The target is a bacterial DUF2442 domain-containing protein.

Target sequence: MSSRKSTPRTSSSAGTNTFTAEPRAAGIDFTDDTLILRLADGRRLLVPLDWLPRLKNASASDRSRYELIDGGEEIRWPTLDEDLSVPGLLGLPD

Starting antibody Fv, numbered sequentially along each chain: VH: QVQLVQSGAEVKKPGASVKVSCRASGYTITDGALSWVRQAPGQGLEWMGWIDPEEGETDYSQKLQGRVTMTTDTSTNTVYMELRTLQSDDTAVYYCARDRDKKPWFLSSPHFGVWGQGTTVTVSS VL: DVVMTQSPLSLPVTLGQPASISCRSSQSLLRRSGRNSLNWFQQGPGQSPRRLIYKGSYRASGVPDRFSGSGSGTDFTLKISRVEAEDVGVYYCMQESGGRTTFGGGTKVEIK

Structure prediction before any mutation:
């Protein structure tokens, strides 16, 4: 298992390494049944709360008490003891 | 609030079996796996194995493979650990602890954030 | 099997002074994500273990900021910046690679 993040280097091929950069959260919103994840690159990802039982069953106050960790690569809810991997949501390896 | 409440202390003779219960409240045991950890007097923590209540999947420590069986009763939200062929060195406090949640790989709850109160099992002649 | 080795075995400390506990694993715990599958627990006398640190350096809910975890790969450290009376007990590191869990042997922290 290699440490990753990178992307190695670098080739003259444009764009070959840009998608391997870890995506980062900029913030979250909730609807009645959905977590809306805003990514730093402008994308929005809709995640069903049915996938997130601790968040689904939590109060609005606990849902809103989150921290962006490692520059937004992870989202932590301290009162719920739950962590969410942003790259994992996009199907990237942990 | 999430809690794990275990059955009371047991005294057993060598060769017997013990079955310890761990009842969860504040969450449903099918939401994830639950581990058992034991601690002999004056000793460190020893992981025994986990059970995932969905389908009853288990993984036991190599040391205890063949002597331990973990089961669930979803109707009472309870997990059981049975240790057979007890010897004196099985005297320990037995803990259940919430292991990983059943969920997509992009979620993690830190393992072992919730522990039961412990069940003392004494094996003596 | 991943072997977890803690040192020291016993650590007498003075109230208000720092404390440091080492944990070494026989295999790298560094995941591809850059995080480590390494945890720290505290067990007070007569109590169930309590999680302090997970993923190598993240404090668990309700853990005072005088506790910190550091290190990566095979070498990890738990630090208490100023020891308080409630910090006595045995501290364990724990790894959770490959679906299996291994604890270190423990470090007993006592007030001298």
């Amino acid at each position: 298992m290699s440490s990753r993040k990178s992307t190695p280097r670098t080739s003259s091929s444009a764009g070959t390494n840009t998608f391997t950069a870890e995506p980062r959260a900029a913030g979250i919103d909730f609807t009645d049944d959905t977590l809306i994840l805003r990514l730093a690159d402008g994308r929005r990802l809709l995640v069903p709360l049915d996938w997130l039982p601790r968040l689904k069953n939590a109060s609005a106050s606990d849902r809103s008490r989150y921290e962006l960790i490692d520059g937004g690569e992870e989202i932590r809810w301290p009162t719920l003891d739950e962590d969410l991997s942003v790259p994992g949501l996009l199907g990237l390896p942990d | 609030q999430v809690q794990l409440v275990q059955s009371g202390a047991e005294v057993k003779k060598p060769g017997a079996s013990v079955k310890v219960s761990c009842r969860a409240s504040g969450y449903t045991i099918t939401d994830g796996a639950l581990s058992w950890v034991r601690q002999a007097p004056g000793q460190g923590l020893e992981w025994m194995g986990w059970i995932d209540p969905e389908e009853g999947e288990t993984d036991y420590s190599q040391k205890l493979q063949g002597r331990v069986t973990m089961t669930t009763d979803t109707s009472t939200n309870t997990v059981y650990m049975e240790l057979r062929t007890l010897q004196s060195d099985d005297t320990a406090v037995y803990y259940c602890a919430r292991d990983r949640d059943k969920k997509p790989w992009f979620l993690s709850s830190p393992h072992f954030g919730v522990w039961g109160q412990g069940t003392t099992v004494t094996v003596s002649s | 099997d991943v072997v977890m080795t803690q040192s020291p075995l016993s650590l007498p400390v003075t109230l208000g002074q720092p404390a440091s506990i080492s944990c070494r694993s026989s295999q790298s715990l560094l995941r591809r994500s850059g995080r480590n599958s390494l945890n720290w627990f505290q067990q007070g006398p007569g109590q169930s273990p309590r999680r302090l640190i997970y993923k190598g350096s993240y404090r668990a809910s309700g853990v005072p900021d005088r506790f910190s975890g550091s290190g990566s790969g095979t070498d990890f450290t738990l630090k208490i910046s100023r020891v308080e009376a409630e910090d006595v007990g045995v501290y364990y590191c724990m790894q959770e690679s490959g679906g299996r869990t291994t604890f270190g042997g423990g470090t007993k922290v006592e007030i001298k």

All structures and binding effects described here were computed, not measured.

## Variant 1: VL Arg31

The first swap put leucine in place of VL Arg31, a CDR-L1 residue salt-bridged to target Asp94. Predicted affinity was essentially unchanged, so the starting design remained the parent, the best so far. Leucine only grazed Asp94, suggesting that this salt bridge contributed little.

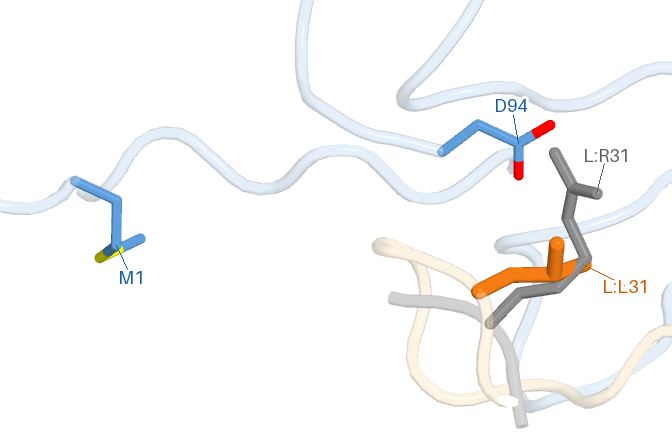
Leucine (orange) in place of VL Arg31 (gray), with target Met1 and Asp94 (blue). These views use one predicted model apiece and draw its polar contacts as dashes; a bond that most other predictions lack is treated as absent in the text.

## Variant 2: VL Ala60

Tyrosine went in place of VL Ala60 in CDR-L2, which had no consistent contact with the target. In summary, the prediction was a neutral change, and alanine stayed. The tyrosine could not be placed reliably, so there was no evidence of a useful new contact.

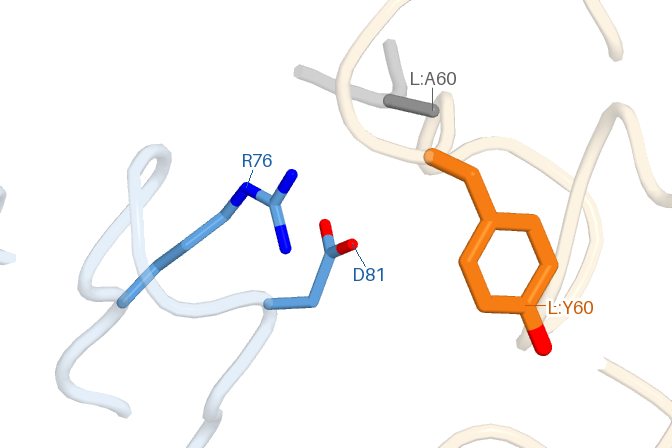
Tyrosine in place of VL Ala60, with target Arg76 and Asp81.

## Variant 3: VL Ser33

This variant had tyrosine in place of VL Ser33, a CDR-L1 residue that lay against target Asp94 and hydrogen-bonded to its backbone. Against the parent, it roughly tied on predicted affinity and was not kept. The ring rested on target Pro87, Leu92 and Asp94, perhaps just compensating for the lost hydrogen bonding.

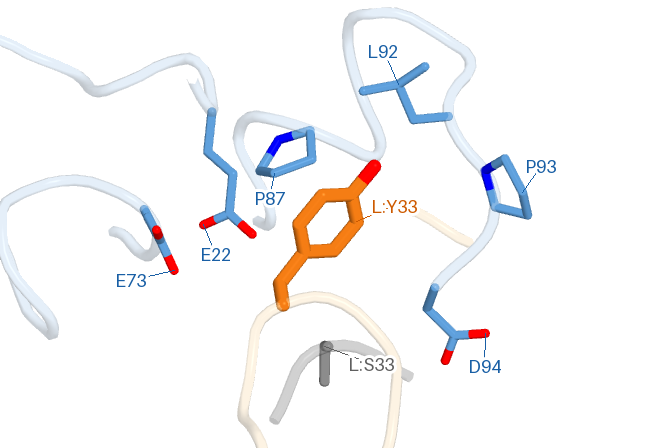
Tyrosine in place of VL Ser33, with target Pro87, Leu92 and Asp94.

## Variant 4: VH Ser109

In CDR-H3, tyrosine went in place of VH Ser109, which hydrogen-bonded to target Glu82. Predicted affinity was reduced, and serine stayed. The modelled pose was uncertain, but a large ring may simply not have fitted where the small hydroxyl side chain sat.

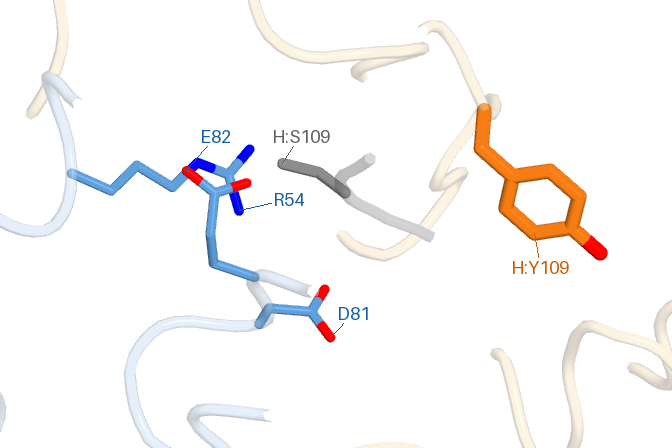
Tyrosine in place of VH Ser109, overlaid on the parent's pose, with target Arg54, Asp81 and Glu82.

## Variant 5: VL Tyr54

Glutamate went in place of VL Tyr54, a framework residue that hydrogen-bonded to target Arg76 and Asp83 and leaned against the latter. The predicted result was a setback, and the swap was dropped. No dependable pose emerged. Glutamate could in principle pair with Arg76, but it plausibly suffered from losing the ring and bringing negative charge near Asp83.

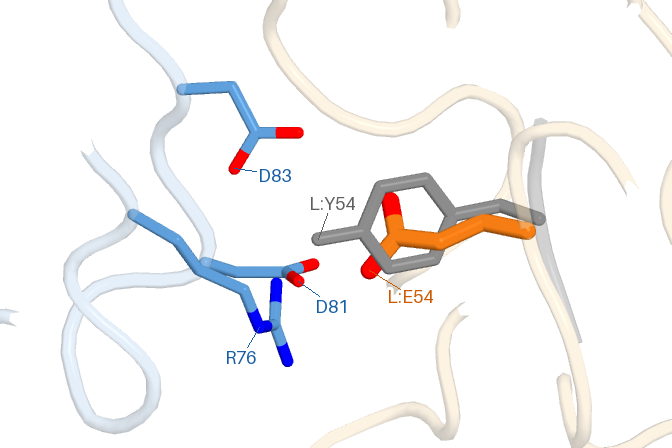
Glutamate in place of VL Tyr54, overlaid on the parent's pose, with target Arg76, Asp81 and Asp83.

## Variant 6: VH Lys103

Next came leucine in place of VH Lys103 in CDR-H3. The lysine formed a salt bridge with target Glu82 but also sat near the like charge of target Arg54. This variant won on predicted affinity and became the parent.

Leucine only brushed Glu82, and VH Asp101 no longer sat unfavorably close to that glutamate. Relief from these repulsions probably outweighed the lost salt bridge.

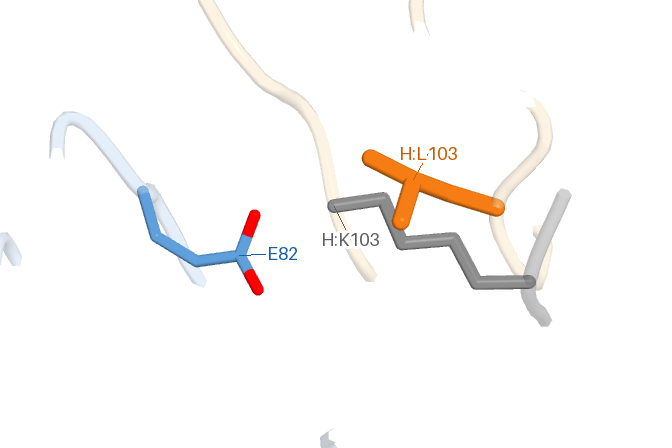
Leucine in place of VH Lys103, with target Glu82.

## Variant 7: VH Ser109 and VL Ser33

This variant combined lysine in place of VH Ser109 with aspartate in place of VL Ser33. In the new parent, the VH serine hydrogen-bonded to target Arg54 and Glu82, while the VL serine held target Asp94 through its backbone. Predicted affinity was greatly reduced, and neither swap was kept.

Neither residue could be positioned with confidence. Lysine may have been repelled by Arg54 and aspartate by Asp94, but their effects could not be separated.

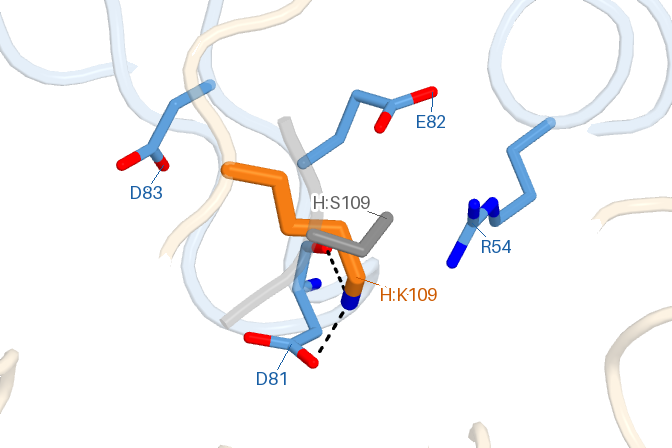
Lysine in place of VH Ser109, with target Arg54, Asp81, Glu82 and Asp83.

## Variant 8: VH Ser108 and VL Tyr58

Valine went in place of VH Ser108, together with arginine in place of VL Tyr58. The CDR-H3 serine shared a backbone hydrogen bond with target Asp83. The CDR-L2 tyrosine lay against target Ile69 and Asp70 and hydrogen-bonded to Asp70. The pair was a predicted setback and was discarded.

The pose was unresolved, and either swap could have been responsible. Valine lacks a hydroxyl, while arginine may have been a poor substitute for a ring against Ile69.

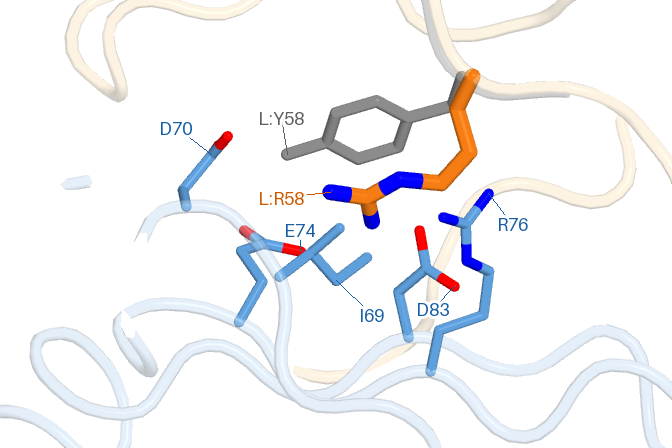
Arginine in place of VL Tyr58, overlaid on the parent's pose, with target Ile69, Asp70 and Glu74.

## Variant 9: VH Ser109

Glycine in place of VH Ser109 removed the side chain that hydrogen-bonded to target Arg54 and Glu82. Against the parent, this variant lost on predicted affinity, so serine stayed. Its geometry was unclear, though in this parent the hydroxyl may have been a useful link between those two residues.

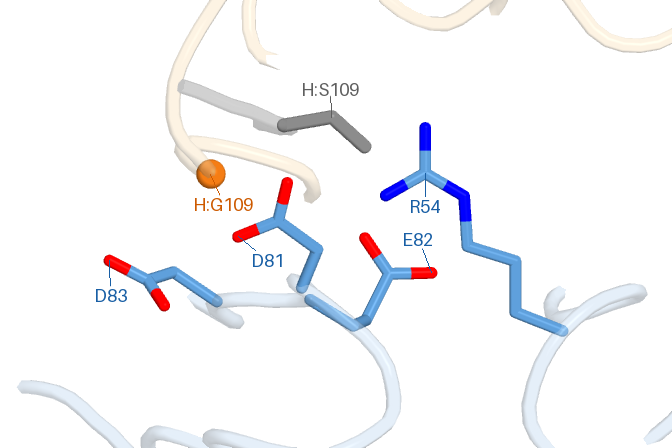
Glycine in place of VH Ser109, with target Arg54 and Glu82.

## Variant 10: VL Ser33

Arginine went in place of VL Ser33, which still rested against target Asp94 with a backbone hydrogen bond. Predicted affinity improved, and this became the parent.

Arginine formed salt bridges with target Glu22 and Asp94, lay against Pro87 and Asp94, and hydrogen-bonded to the backbone of Pro93. Neighboring VL Arg32 also settled against Asp94. Since tyrosine had reached Pro87 without a gain, positive charge on a long side chain was the likely advantage.

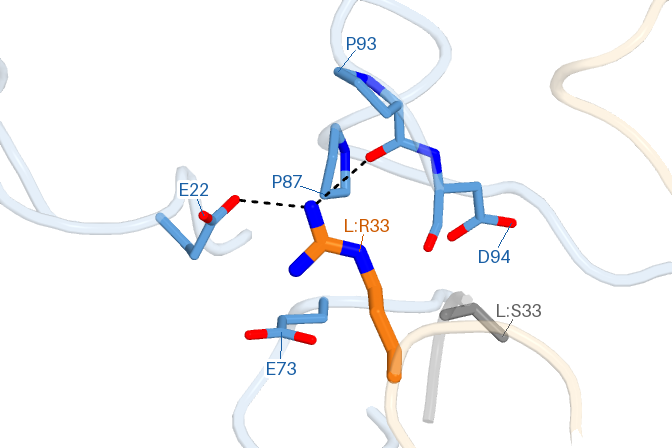
Arginine in place of VL Ser33, with target Glu22, Pro87, Pro93 and Asp94.

## Variant 11: VH Gly32 and VH Ser108

Here aspartate went in place of VH Gly32, a CDR-H1 residue with no stable target contact, and threonine in place of VH Ser108, backbone-bonded to target Asp83. Together they gave a large predicted improvement, and both were carried forward.

Asp32 formed a salt bridge with target Arg54, while Thr108 kept the backbone bond and added a hydrogen bond to target Glu74. VH Asp31 now reached target Pro53 and Asn57, and VH Arg98 lay against Arg54. In exchange, VH Asp101 and Ser109 let go of Arg54, and VL Tyr54 lost its hydrogen bond to Asp83. Both swaps looked chemically suitable, but neither was tested alone.

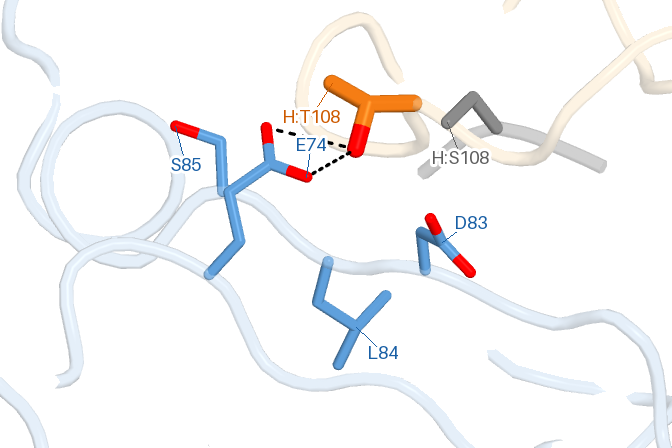
Threonine in place of VH Ser108, with target Glu74, Asp83, Leu84 and Ser85.

## Variant 12: VH Pro110

Serine went in place of VH Pro110, a CDR-H3 residue only lightly touching target Arg76, Asp81 and Asp83. The variant lost heavily on predicted affinity and was dropped.

Serine made no lasting contact, and VH Trp105 shifted from target Gly91 to a hydrogen bond with the Gly88 backbone. Other contacts came and went without explaining so large a loss. Proline's rigid ring may have been holding the loop in shape.

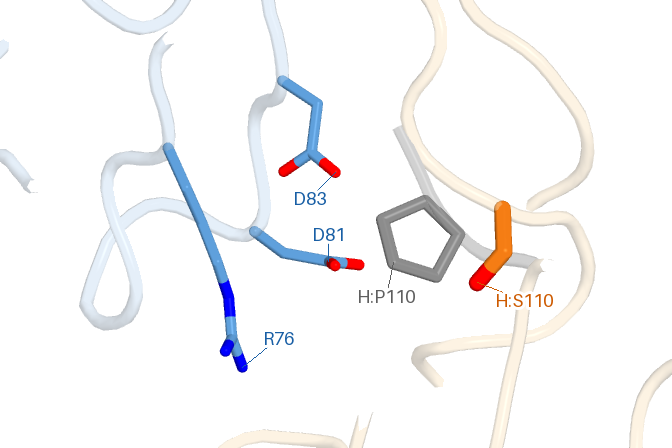
Serine in place of VH Pro110, with target Arg76, Asp81 and Asp83.

## Variant 13: VH Ser109

Glycine in place of VH Ser109 was tried again on the current parent, where serine lay against target Glu82 and hydrogen-bonded to it and to the Asp83 backbone. Predicted affinity was about unchanged, and serine was retained.

Glycine bonded to Glu82 through its backbone, and VH Arg100 gained a salt bridge there, though it also approached target Arg54. The hydroxyl may have mattered less than in variant 9 because VH Asp32 now engaged Arg54.

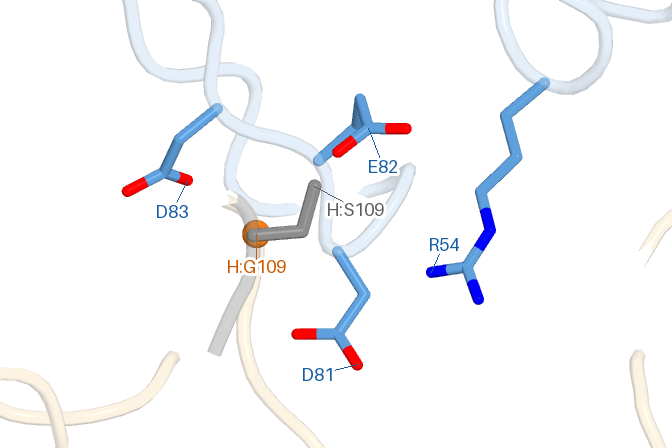
Glycine in place of VH Ser109, with target Arg54, Glu82 and Asp83.

## Variant 14: VH Arg100

Serine went in place of VH Arg100, a CDR-H3 residue in marginal contact with target Arg54. The prediction was a major setback, so arginine stayed. Serine's contact was just as faint, and VH Trp105 again traded target Gly91 for the Gly88 backbone. These contacts did not explain the size of the loss; arginine may have supported the loop or complemented the largely acidic site.

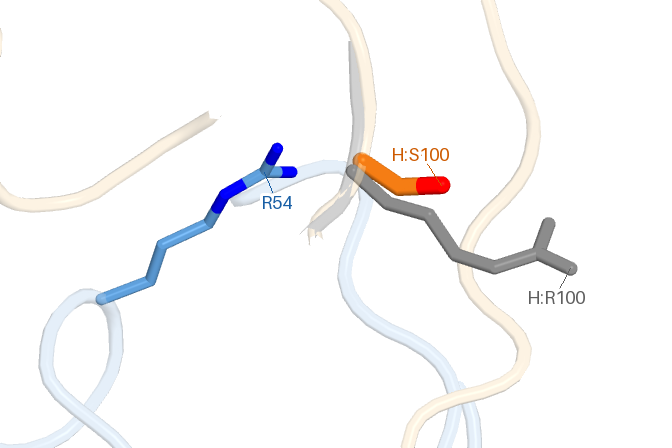
Serine in place of VH Arg100, with target Arg54.

## Variant 15: VH Arg98

Phenylalanine went in place of VH Arg98, a CDR-H3 residue lying against target Arg54 despite their like charges. Against the parent, it lost on predicted affinity and was not kept.

The ring found no regular partner. VH Asp31 lost target Pro53 and Asn57, VH Trp105 lost Gly91, and VH Arg100 moved against Arg54 while pairing with Glu82. Arg98 had probably helped to position the surrounding loops.

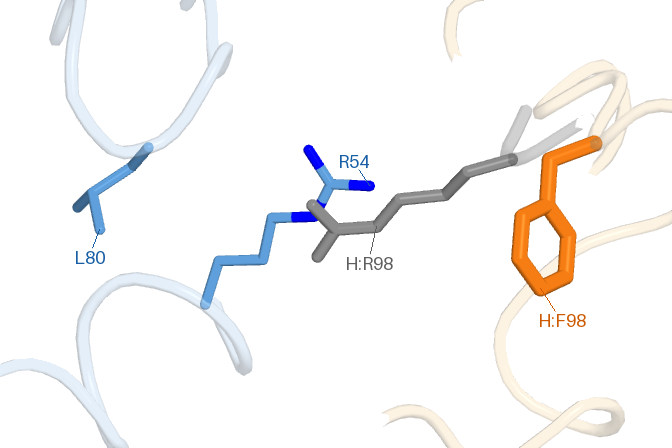
Phenylalanine in place of VH Arg98, with target Arg54 and Leu80.

## Variant 16: VL Arg35

Tyrosine went in place of VL Arg35, a CDR-L1 residue that rested on target Glu74 and formed salt bridges with Asp70 and Glu74. Predicted affinity was reduced, and arginine stayed. Tyrosine made no persistent contact, VL Arg33 lost target Glu22, and VH Trp105 lost Gly91. A neutral ring apparently could not replace a positive charge at this acidic patch.

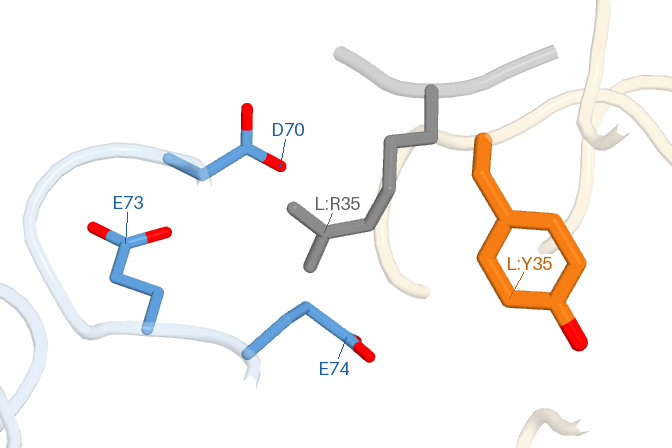
Tyrosine in place of VL Arg35, with target Asp70, Glu73 and Glu74.

## What the predictions favor

The best design was variant 11, carrying VH Asp32, Leu103 and Thr108 and VL Arg33. It was predicted to bind far better than the starting Fv, with a confidently modelled interface.

Final sequence: VH: QVQLVQSGAEVKKPGASVKVSCRASGYTITDDALSWVRQAPGQGLEWMGWIDPEEGETDYSQKLQGRVTMTTDTSTNTVYMELRTLQSDDTAVYYCARDRDKLPWFLTSPHFGVWGQGTTVTVSS VL: DVVMTQSPLSLPVTLGQPASISCRSSQSLLRRRGRNSLNWFQQGPGQSPRRLIYKGSYRASGVPDRFSGSGSGTDFTLKISRVEAEDVGVYYCMQESGGRTTFGGGTKVEIK

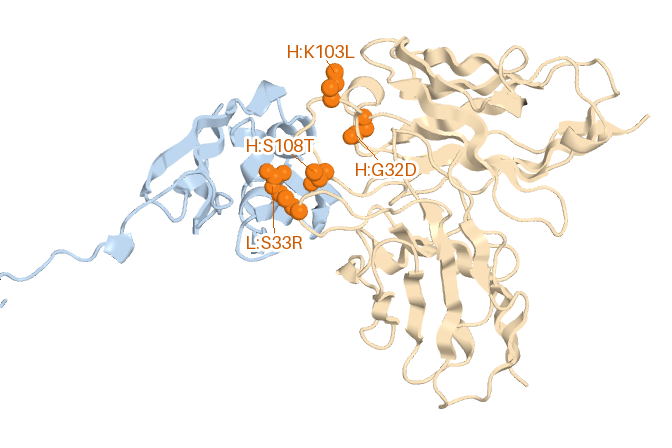
The final complex, with the target pale blue, the binder pale orange and the changed side chains as orange spheres.

On VL, the predictions favored positive side chains facing the target's acidic residues: Arg33 at Glu22 and Arg35 at Asp70 and Glu74. The untested Lys55 likewise paired with target Glu74 and Asp83, whereas Arg31 was replaceable. Tyr54 and Tyr58 supplied rings and hydroxyls at target Arg76 and at Ile69 and Asp70, respectively.

On VH, the untested aromatics Trp105 and Phe106 covered the target's nonpolar patch around Trp51, Gly88, Leu89 and Leu92. The best model had small hydroxyl side chains at 108 and 109 beside target Glu74, Glu82 and Asp83, and an acid at 32 facing target Arg54, although Asp32 and Thr108 were supported only as a pair. Uncharged leucine was preferred to lysine at 103.

The predictions argued against bulk at VH 109, an acid at VL 54 and trading away the charge at VL 35. They also favored keeping VH Arg98, Arg100 and Pro110, whose direct contacts looked weak or even unfavorable but whose replacements all lowered computed affinity.